Researcher: A single acid on a helix stands out in the middle of this site. The target is a thioesterase from Cytophagales, and the binder is an 85-residue miniprotein.
Target sequence: MTDMVETYRGTVYPWHCDFNGHMNVMYYAGKFDEATWHFLSQKGITRVYLSEHNRGMVAAEQNMKYYKEVFAGDLVFVRTELLELKPKAIIFRHLMFNAETNELVAEGRMVGIHLDMKSRKAVPFPDSLLAQLTQP
Starting binder: MRIIINVFKADPDDARQAIYQILYNIDPEPGLEITTRVALPDGEPNPDYDVVIYVDEDGNTIIIVYPAGSDPDDYEDEYPFDYDN

Predicted structure:
């Protein structure tokens, strides 16, 4: 898998898990959200950029698939790749792995929309940011 | 099993909060698929929302989050944000 980068690495803690000891779906989503912000920041869509330009990123669509349970004490990591860049949107894919078995445990296809926070409408990324978003 | 969560007319942070609250009540199992969609508001967001849950003809669980007091059927024809333009 070329062009994938590691965007999250962490531990499954007991408070992420239900009584059966497996991680709750909400915390899979939470770890994907952490990976999303690391990925976007690496591409230039940083919290500073968003704050200074009064912009936001909206998770307009997410398609998530769950393959394997993970349990308290497990280690996981996420790798992310850009799928497509559009004037107002970035589409990318997360793959979550068990770090000890290297098995794929979940994946997500994510659509992030660049939003003007005043008008609450989708707006194009600036040209300078578009150039940075397409770089490896 | 497939679950589809559609959120209408909420600010992005409120939409994400609503999605997390729904996901908290879903048990993980192999083969589970979840799709979430957020339709951006076209005006001032509604601070209150209602939820309706049903099963469609294909057996998917559909969860609609929509402005309180409105008719959830009114959102069936809402187009998701078109990000192809």
């Amino acid at each position: 898998m070329t062009d994938m980068v590691e965007t999250y690495r962490g531990t499954v803690y007991p408070w992420h898990c239900d009584f059966n000891g497996h991680m709750n779906v909400m915390y899979y989503a939470g770890k994907f959200d952490e990976a999303t912000w690391h990925f976007l920041s690496q591409k230039g869509i940083t919290r500073v950029y968003l704050s200074e330009h009064n912009r936001g990123m909206v998770a307009a669509e997410q398609n998530m698939k769950y393959y394997k349970e993970v349990f308290a004490g497990d280690l996981v990591f996420v790798r992310t790749e850009l799928l497509e860049l559009k004037p107002k949107a970035i589409i990318f894919r997360h793959l979550m792995f068990n770090a000890e078995t290297n098995e794929l445990v979940a994946e997500g296809r994510m659509v992030g929309i660049h939003l003007d926070m005043k008008s609450r409408k989708a707006v194009p990324f600036p040209d300078s940011l578009l150039a940075q978003l397409t770089q490896p | 099993m497939r679950i589809i969560i559609n959120v209408f007319k909420a600010d992005p942070d409120d939409a994400r909060q609503a999605i997390y609250q729904i996901l908290y009540n879903i048990d993980p199992e192999p083969g589970l698929e979840i799709t979430t969609r957020v339709a951006l508001p076209d005006g001032e967001p509604n601070p209150d929302y209602d939820v309706v849950i049903y099963v469609d003809e294909d057996g998917n669980t559909i969860i609609i989050v929509y402005p309180a007091g409105s008719d959830p059927d009114d959102y069936e024809d809402e187009y998701p944000f078109d990000y192809d333009n």
That acid is the target's D33. What meets it, and what surrounds it?

Modeller: The binder's helix 1 meets it: R16 forms a salt bridge with D33 and Y20 a hydrogen bond. Further along the helix, L23 and Y24 cover the target's M26. Binder strand 2 pairs, backbone to backbone, with the target strand running from A60 to Y66. Near the binder's end, F81 and Y83 rest on a greasy patch around I113. All of this, structures and binding effects alike, is computed, not measured.

Researcher: Start in strand 2, with I34M and T35S together. I34 pairs with the target's M64 through its backbone and lies against M64 and Y66, while T35 hydrogen-bonds to N63. What happens?

Modeller: This variant is expected to be a weaker binder, so the parent stays as it is. M34 keeps the backbone bond and the Y66 contact but loses its side-chain contact with M64. S35 still bonds to N63. The lost M64 contact may matter, but the two mutations can't be separated.

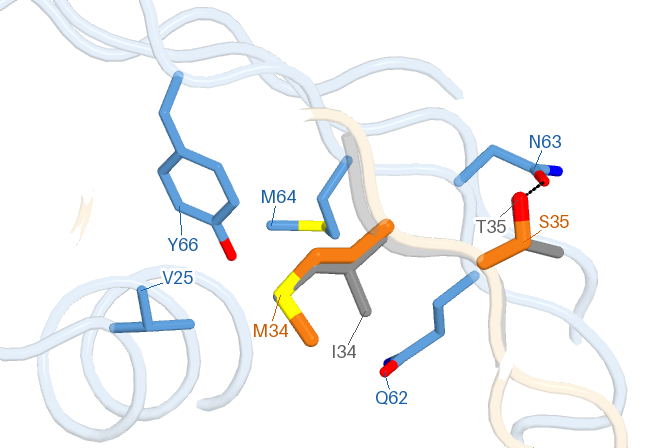
Close-up of I34M and T35S near the target's N63, M64 and Y66, with the old side chains gray, the new ones orange and the target's residues blue. Throughout, dashed lines are the polar contacts of just the one model drawn; the text goes by what most predictions agree on, which may be fewer bonds.

Researcher: Next, P28F, in the loop between helix 1 and strand 2. P28 touches the target's H22, V25 and Y28. What does a phenylalanine do there?

Modeller: It is expected to be a stronger binder than the parent, and F28 is carried forward. The new ring still meets H22 and Y28, gives up V25, and reaches Y66, K68 and E69. A larger hydrophobic side chain probably covers more of this mixed surface than proline can.

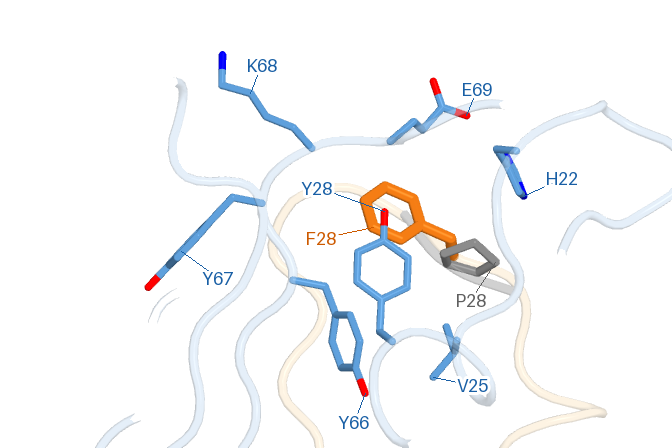
Close-up of P28F beside the target's H22, Y28, Y66, K68 and E69.

Researcher: With F28 in the parent, what about E57D? E57 is in a loop and has no steady contact with the target.

Modeller: Predicted binding is about the same, and the parent is unchanged. D57 has no steady contact either. The mutation keeps the negative charge and only shortens the side chain, away from the interface.

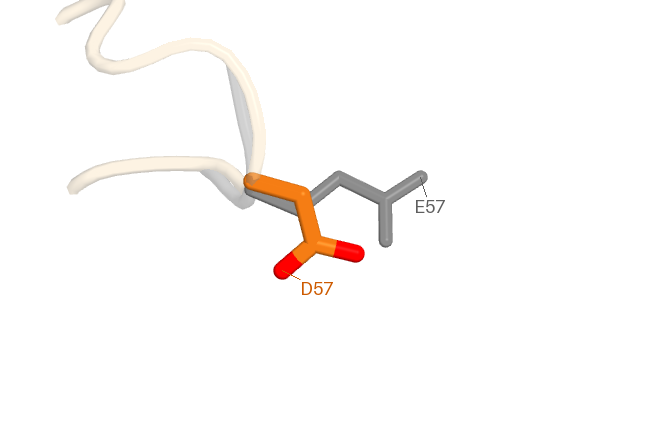
Close-up of E57D, with no target residue near enough to be drawn.

Researcher: Back to strand 2, for T36I with V38T. Both residues pair through their backbones, T36 with the target's Q62 and V38 with A60. One mutation adds a greasy side chain and the other removes one. How does the pair fare?

Modeller: Compared with the parent, it is expected to be a weaker binder, and neither mutation is kept. Both backbone bonds survive, and I36 gains contact with M64. Elsewhere, R16 and Y83 lose hydrogen bonds to Q62 and E61, and Y20 loses A29. Threonine's added polarity at 38 is a possible cause, but this pair can't prove it.

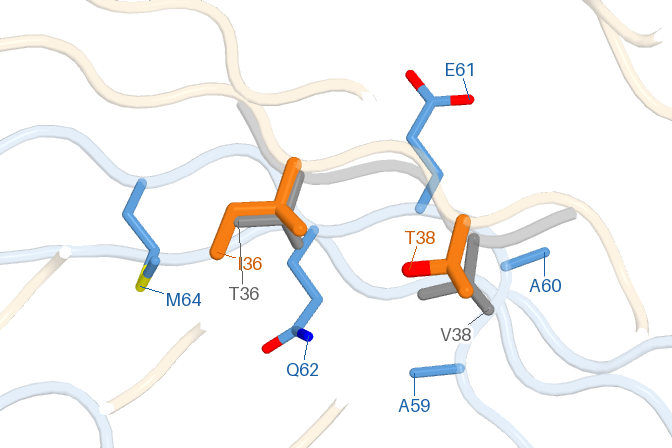
Close-up of T36I and V38T near the target's A60, Q62 and M64.

Researcher: Then R37D and L40M, further along the same strand. R37 lies against the target's E61, and L40 against V58 and L115.

Modeller: A weaker binder is expected here too, so R37 and L40 remain. D37 puts a negative charge close to E61, and M40 has no steady contact with the target. Like charges repel, which probably hurts, but the loss at 40 could matter as much. E33 gains a hydrogen bond to N63, evidently without making up the difference.

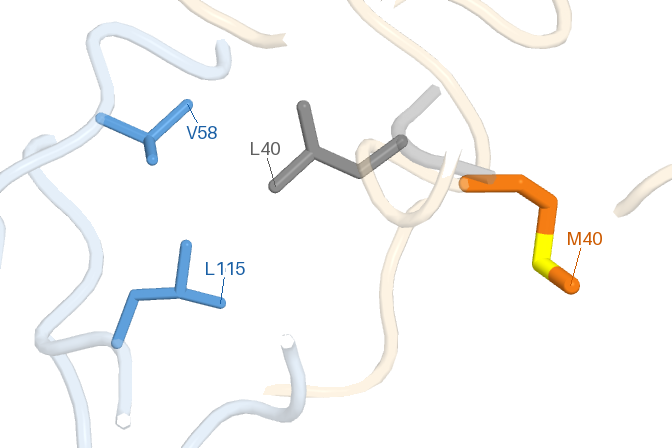
Close-up of L40M near the target's V58 and L115.

Researcher: On helix 1, try Y20H plus Y24E. Y20 touches M26 and A29 and hydrogen-bonds to D33. Y24 covers M26, and its backbone bonds to N24. Does losing both tyrosines change much?

Modeller: Little change is predicted, and the parent keeps its tyrosines. H20 touches only M26, so the bond to D33 is gone, while E24 keeps both of its contacts. T36 gains a hydrogen bond to Q62 as R16 loses one. The contacts don't settle why the loss at D33 costs so little.

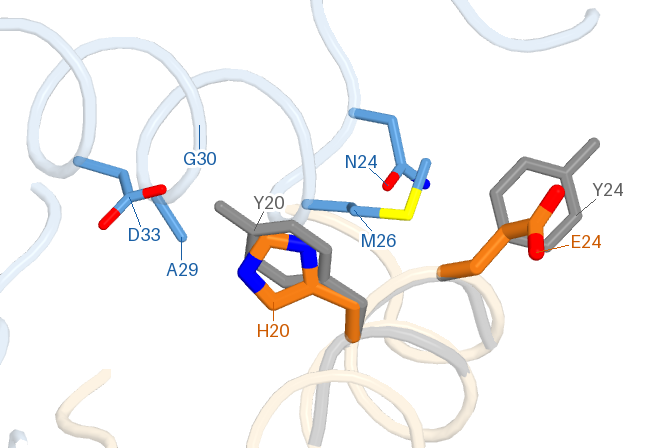
Close-up of Y20H and Y24E near the target's N24, M26, A29 and D33.

Researcher: What about bulk in strand 2, with G31F and V38W? G31 pairs with the target's Y66 and V38 with A60, both through the backbone alone.

Modeller: The double variant is expected to be a weaker binder than the parent, and it is dropped. Both backbone bonds hold, F31 adds contact with Y67, and W38 adds V58. However, R16 loses its salt bridge with D33 and its bond to Q62, and I34 loses M64. The large side chains may disturb their surroundings, though which one does so is unclear.

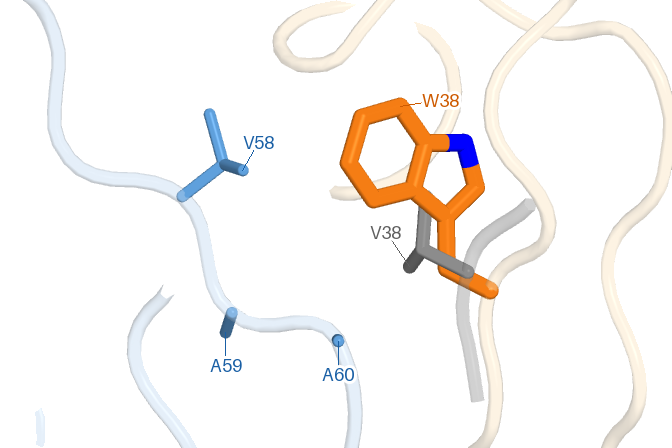
Close-up of V38W near the target's V58, A59 and A60.

Researcher: T36I again, this time with P41I. T36 still pairs with Q62 through its backbone, and P41, in the loop after strand 2, only grazes R120.

Modeller: This pair is expected to be a stronger binder, and both I36 and I41 join the parent. I36 keeps the backbone bond and now lies against Q62 and M64. I41 has no steady contact, but A10's backbone bonds to R120 and Y83 reaches A89. R16 loses its bond to Q62, and L40 loses V58. Isoleucine probably suits M64 better than threonine does, though the share due to P41I is unknown.

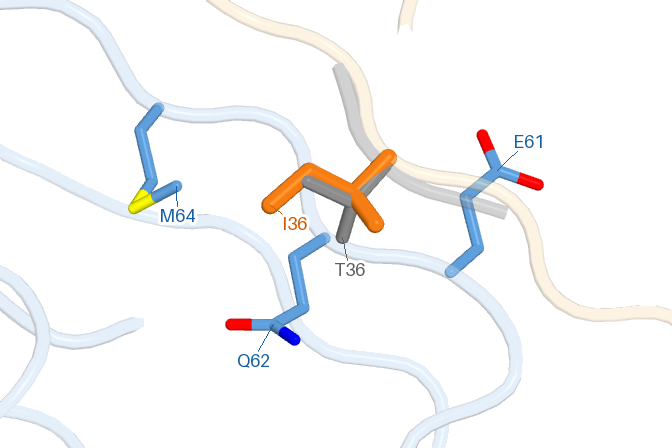
Close-up of T36I beside the target's Q62 and M64.

Researcher: So the parent now has F28, I36 and I41. Does Y83 need its hydroxyl? In its loop it touches the target's K86, A89, V111 and I113. Try Y83F.

Modeller: The two are predicted to bind about equally well, and Y83 stays. F83 keeps all four contacts, while Y20 loses some contact with D33. The aromatic ring, which both residues share, probably does most of the work.

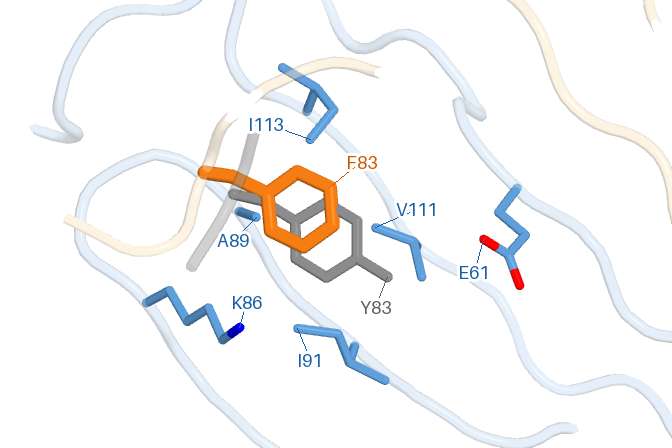
Close-up of Y83F near the target's K86, A89, V111 and I113.

Researcher: Now A10L with F28Y. A10's backbone bonds to R120, and F28 covers H22, Y28, Y66, K68 and E69.

Modeller: Against the parent, this variant is expected to be a weaker binder, so A10 and F28 are retained. L10 loses the R120 bond, though I41's backbone picks one up. Y28 keeps every contact and adds side-chain hydrogen bonds to the backbone of K68 and E69. R37 even gains a salt bridge with E61, while L40 loses L115. The contacts leave this result unexplained.

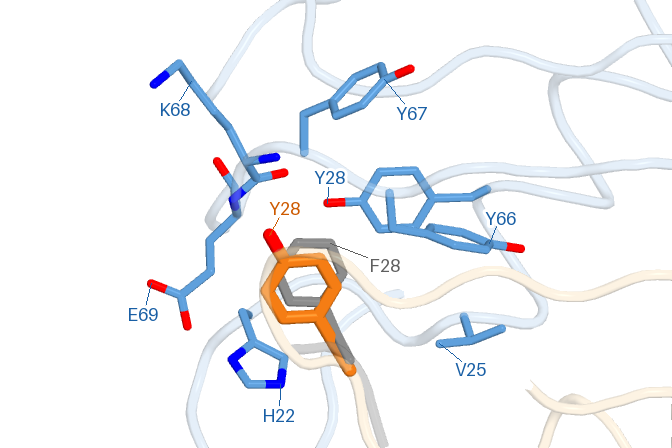
Close-up of F28Y beside the target's H22, Y28, Y66, K68 and E69.

Researcher: E33 in strand 2 lies against the target's K65. What if the charge goes, with E33M?

Modeller: No real difference is predicted, and E33 stays in the parent. M33 still lies along K65. Contact with the long lysine side chain may make up for the lost opposite charge.

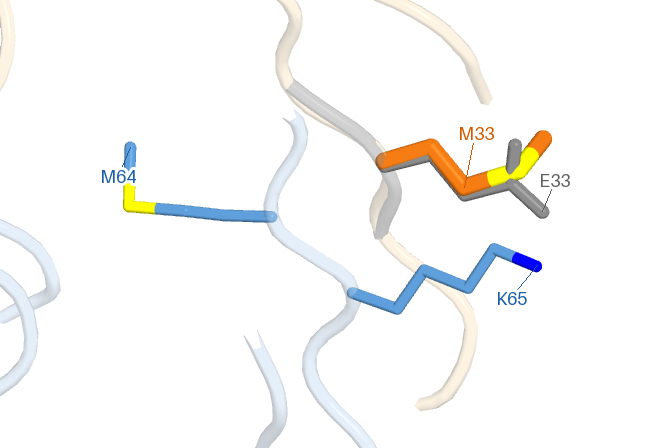
Close-up of E33M near the target's M64 and K65.

Researcher: P30V and T35N next. P30, in the loop before strand 2, lightly touches Y66 and Y67, while T35 hydrogen-bonds to N63.

Modeller: Together they leave predicted binding about where it was, so neither is adopted. V30 makes the same light contacts. N35 touches N63 without the hydrogen bond, and Y20 loses contact with D33. That one polar bond seems to count for little here.

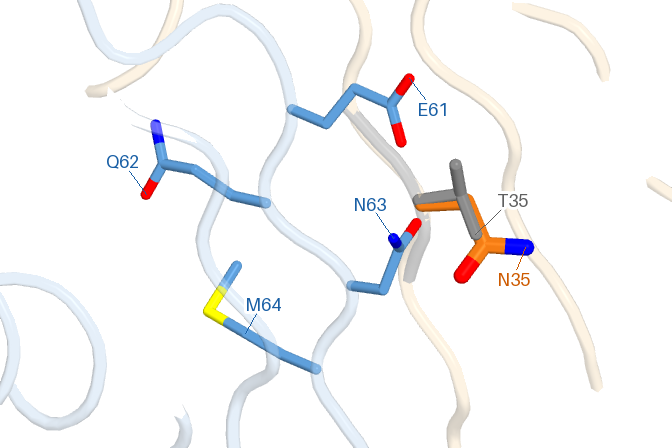
Close-up of T35N near the target's Q62, N63 and M64.

Researcher: Return to the acid, then, with Y20W alone. Y20 now touches M26, G30 and D33, and hydrogen-bonds to D33.

Modeller: Computed binding stays level with the parent, which keeps Y20. W20 loses the hydrogen bond but holds all three contacts and adds A29. The wider aromatic surface may offset the lost bond.

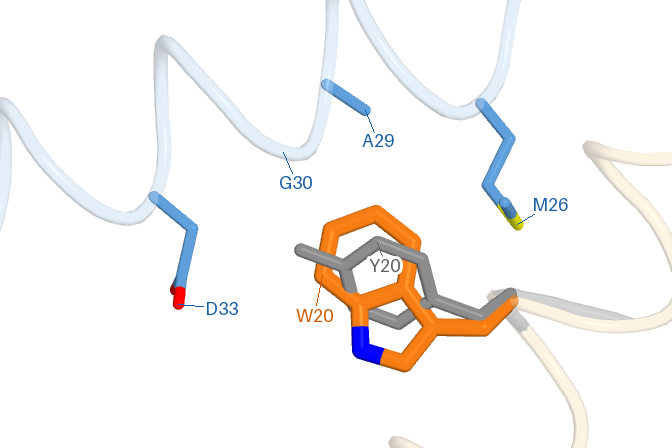
Close-up of Y20W near the target's M26, A29, G30 and D33.

Researcher: And a larger ring in the loop, F28W? F28 still has its five contacts: H22, Y28, Y66, K68 and E69.

Modeller: It comes out about even, and F28 remains. W28 gives up K68, gains V25, and hydrogen-bonds to H22 and to the backbone of M23. Nearby, I26 reaches V25 and P30 reaches E69. Either aromatic ring appears to suit this surface.

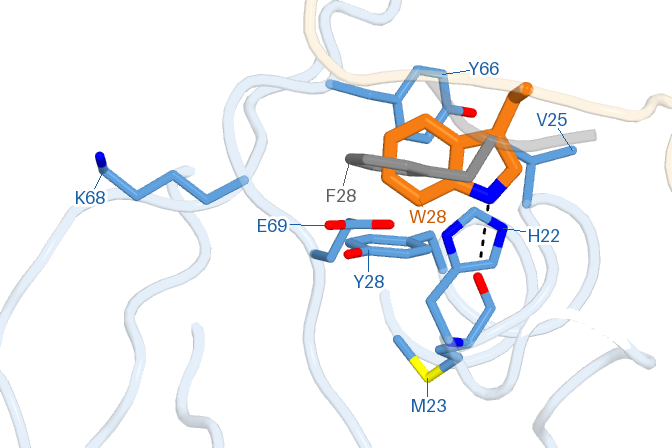
Close-up of F28W near the target's H22, M23, V25, Y28 and Y66.

Researcher: Consider F81M, in the loop near the binder's end. F81 touches the target's A60, I113 and L115.

Modeller: Predicted binding hardly moves, so the parent keeps F81. M81 holds I113 and swaps A60 and L115 for V58. N85's backbone gains a bond to K88, and Y20 loses contact with D33. Methionine is also hydrophobic, which probably suits this greasy patch well enough.

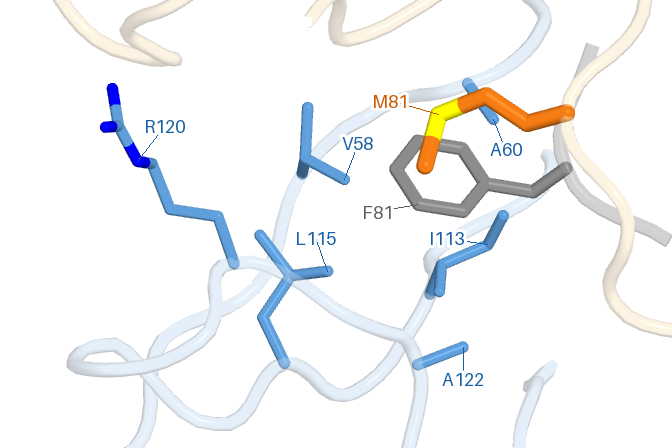
Close-up of F81M near the target's V58, A60, I113 and L115.

Researcher: What if F28P restores the original proline while F81Y adds a hydroxyl? The old contacts are the ones just described.

Modeller: That variant is expected to be a weaker binder than the parent, and both phenylalanines stay. P28 retreats to H22, V25 and Y28, and Y81 touches only I113. The smaller proline covering less surface is a likely part of the cause, but F81Y may contribute.

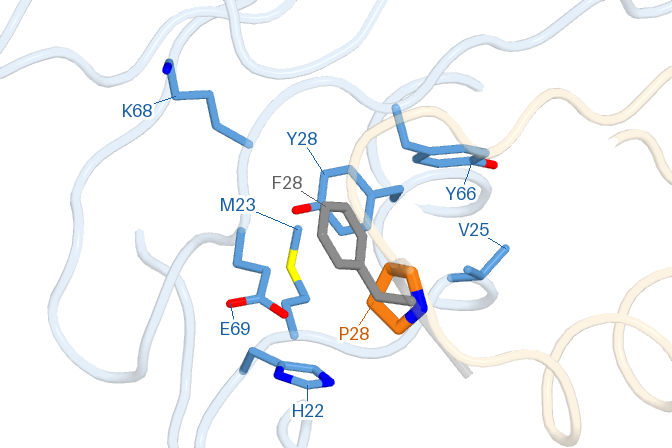
Close-up of F28P near the target's H22, V25, Y28, Y66 and K68.

Researcher: Finally, Y24D with F28L. Y24 covers M26, and its backbone bonds to N24. F28 is as before.

Modeller: The prediction is about the same as for the parent, which therefore stands. D24 still touches M26 but loses the N24 bond. L28 gives up K68 and gains V25, keeping the other four contacts. Leucine's hydrophobic bulk may be enough at 28, though the paired mutation blurs that reading.

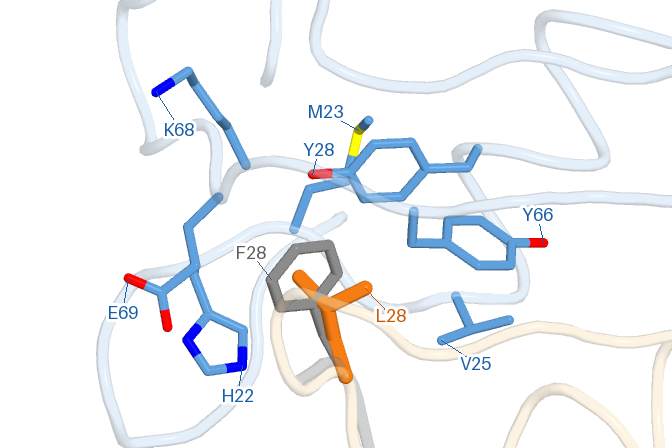
Close-up of F28L near the target's H22, V25, Y28, Y66 and E69.

Researcher: So which design is the overall best?

Modeller: The parent carrying P28F, T36I and P41I. It is expected to be a far stronger binder than the starting design, and its interface is modelled with confidence.
Final binder: MRIIINVFKADPDDARQAIYQILYNIDFEPGLEITIRVALIDGEPNPDYDVVIYVDEDGNTIIIVYPAGSDPDDYEDEYPFDYDN

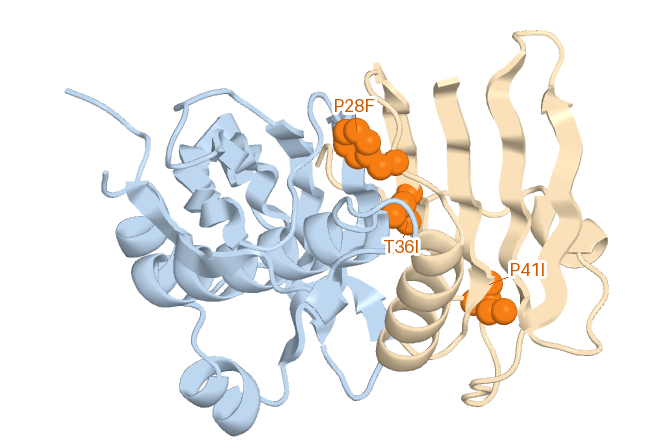
The whole final complex, with the target pale blue, the binder pale orange and the side chains that differ from the start shown as orange spheres.

Researcher: What does this target want from a binder?

Modeller: The predictions favor a hydrophobic side chain with some bulk at binder position 28, against H22, Y28 and Y66. Phenylalanine and tryptophan do equally well, and leucine seems to, but proline is best avoided. Tyrosine is in doubt, having been tried only alongside A10L.

In strand 2, the backbone pairing with A60, Q62, M64 and Y66 runs through every variant, so it is worth preserving but doesn't explain the differences. Isoleucine at 36, over M64, is favored, although it wins only beside P41I and loses beside V38T. Valine at 38 and leucine at 40 look worth keeping, as does avoiding an acid at 37 facing E61. Each of those warnings comes from a double mutation. Position 33 tolerates glutamate or methionine against K65.

Around I113, position 83 wants an aromatic ring, with or without the hydroxyl, and position 81 accepts phenylalanine or methionine.

As for D33, the acid we began with, Y20's hydrogen bond to it appears dispensable, since tryptophan does as well. R16's salt bridge is absent from the final model, too. The predictions favor broad, well-matched hydrophobic contact over any single polar bond there.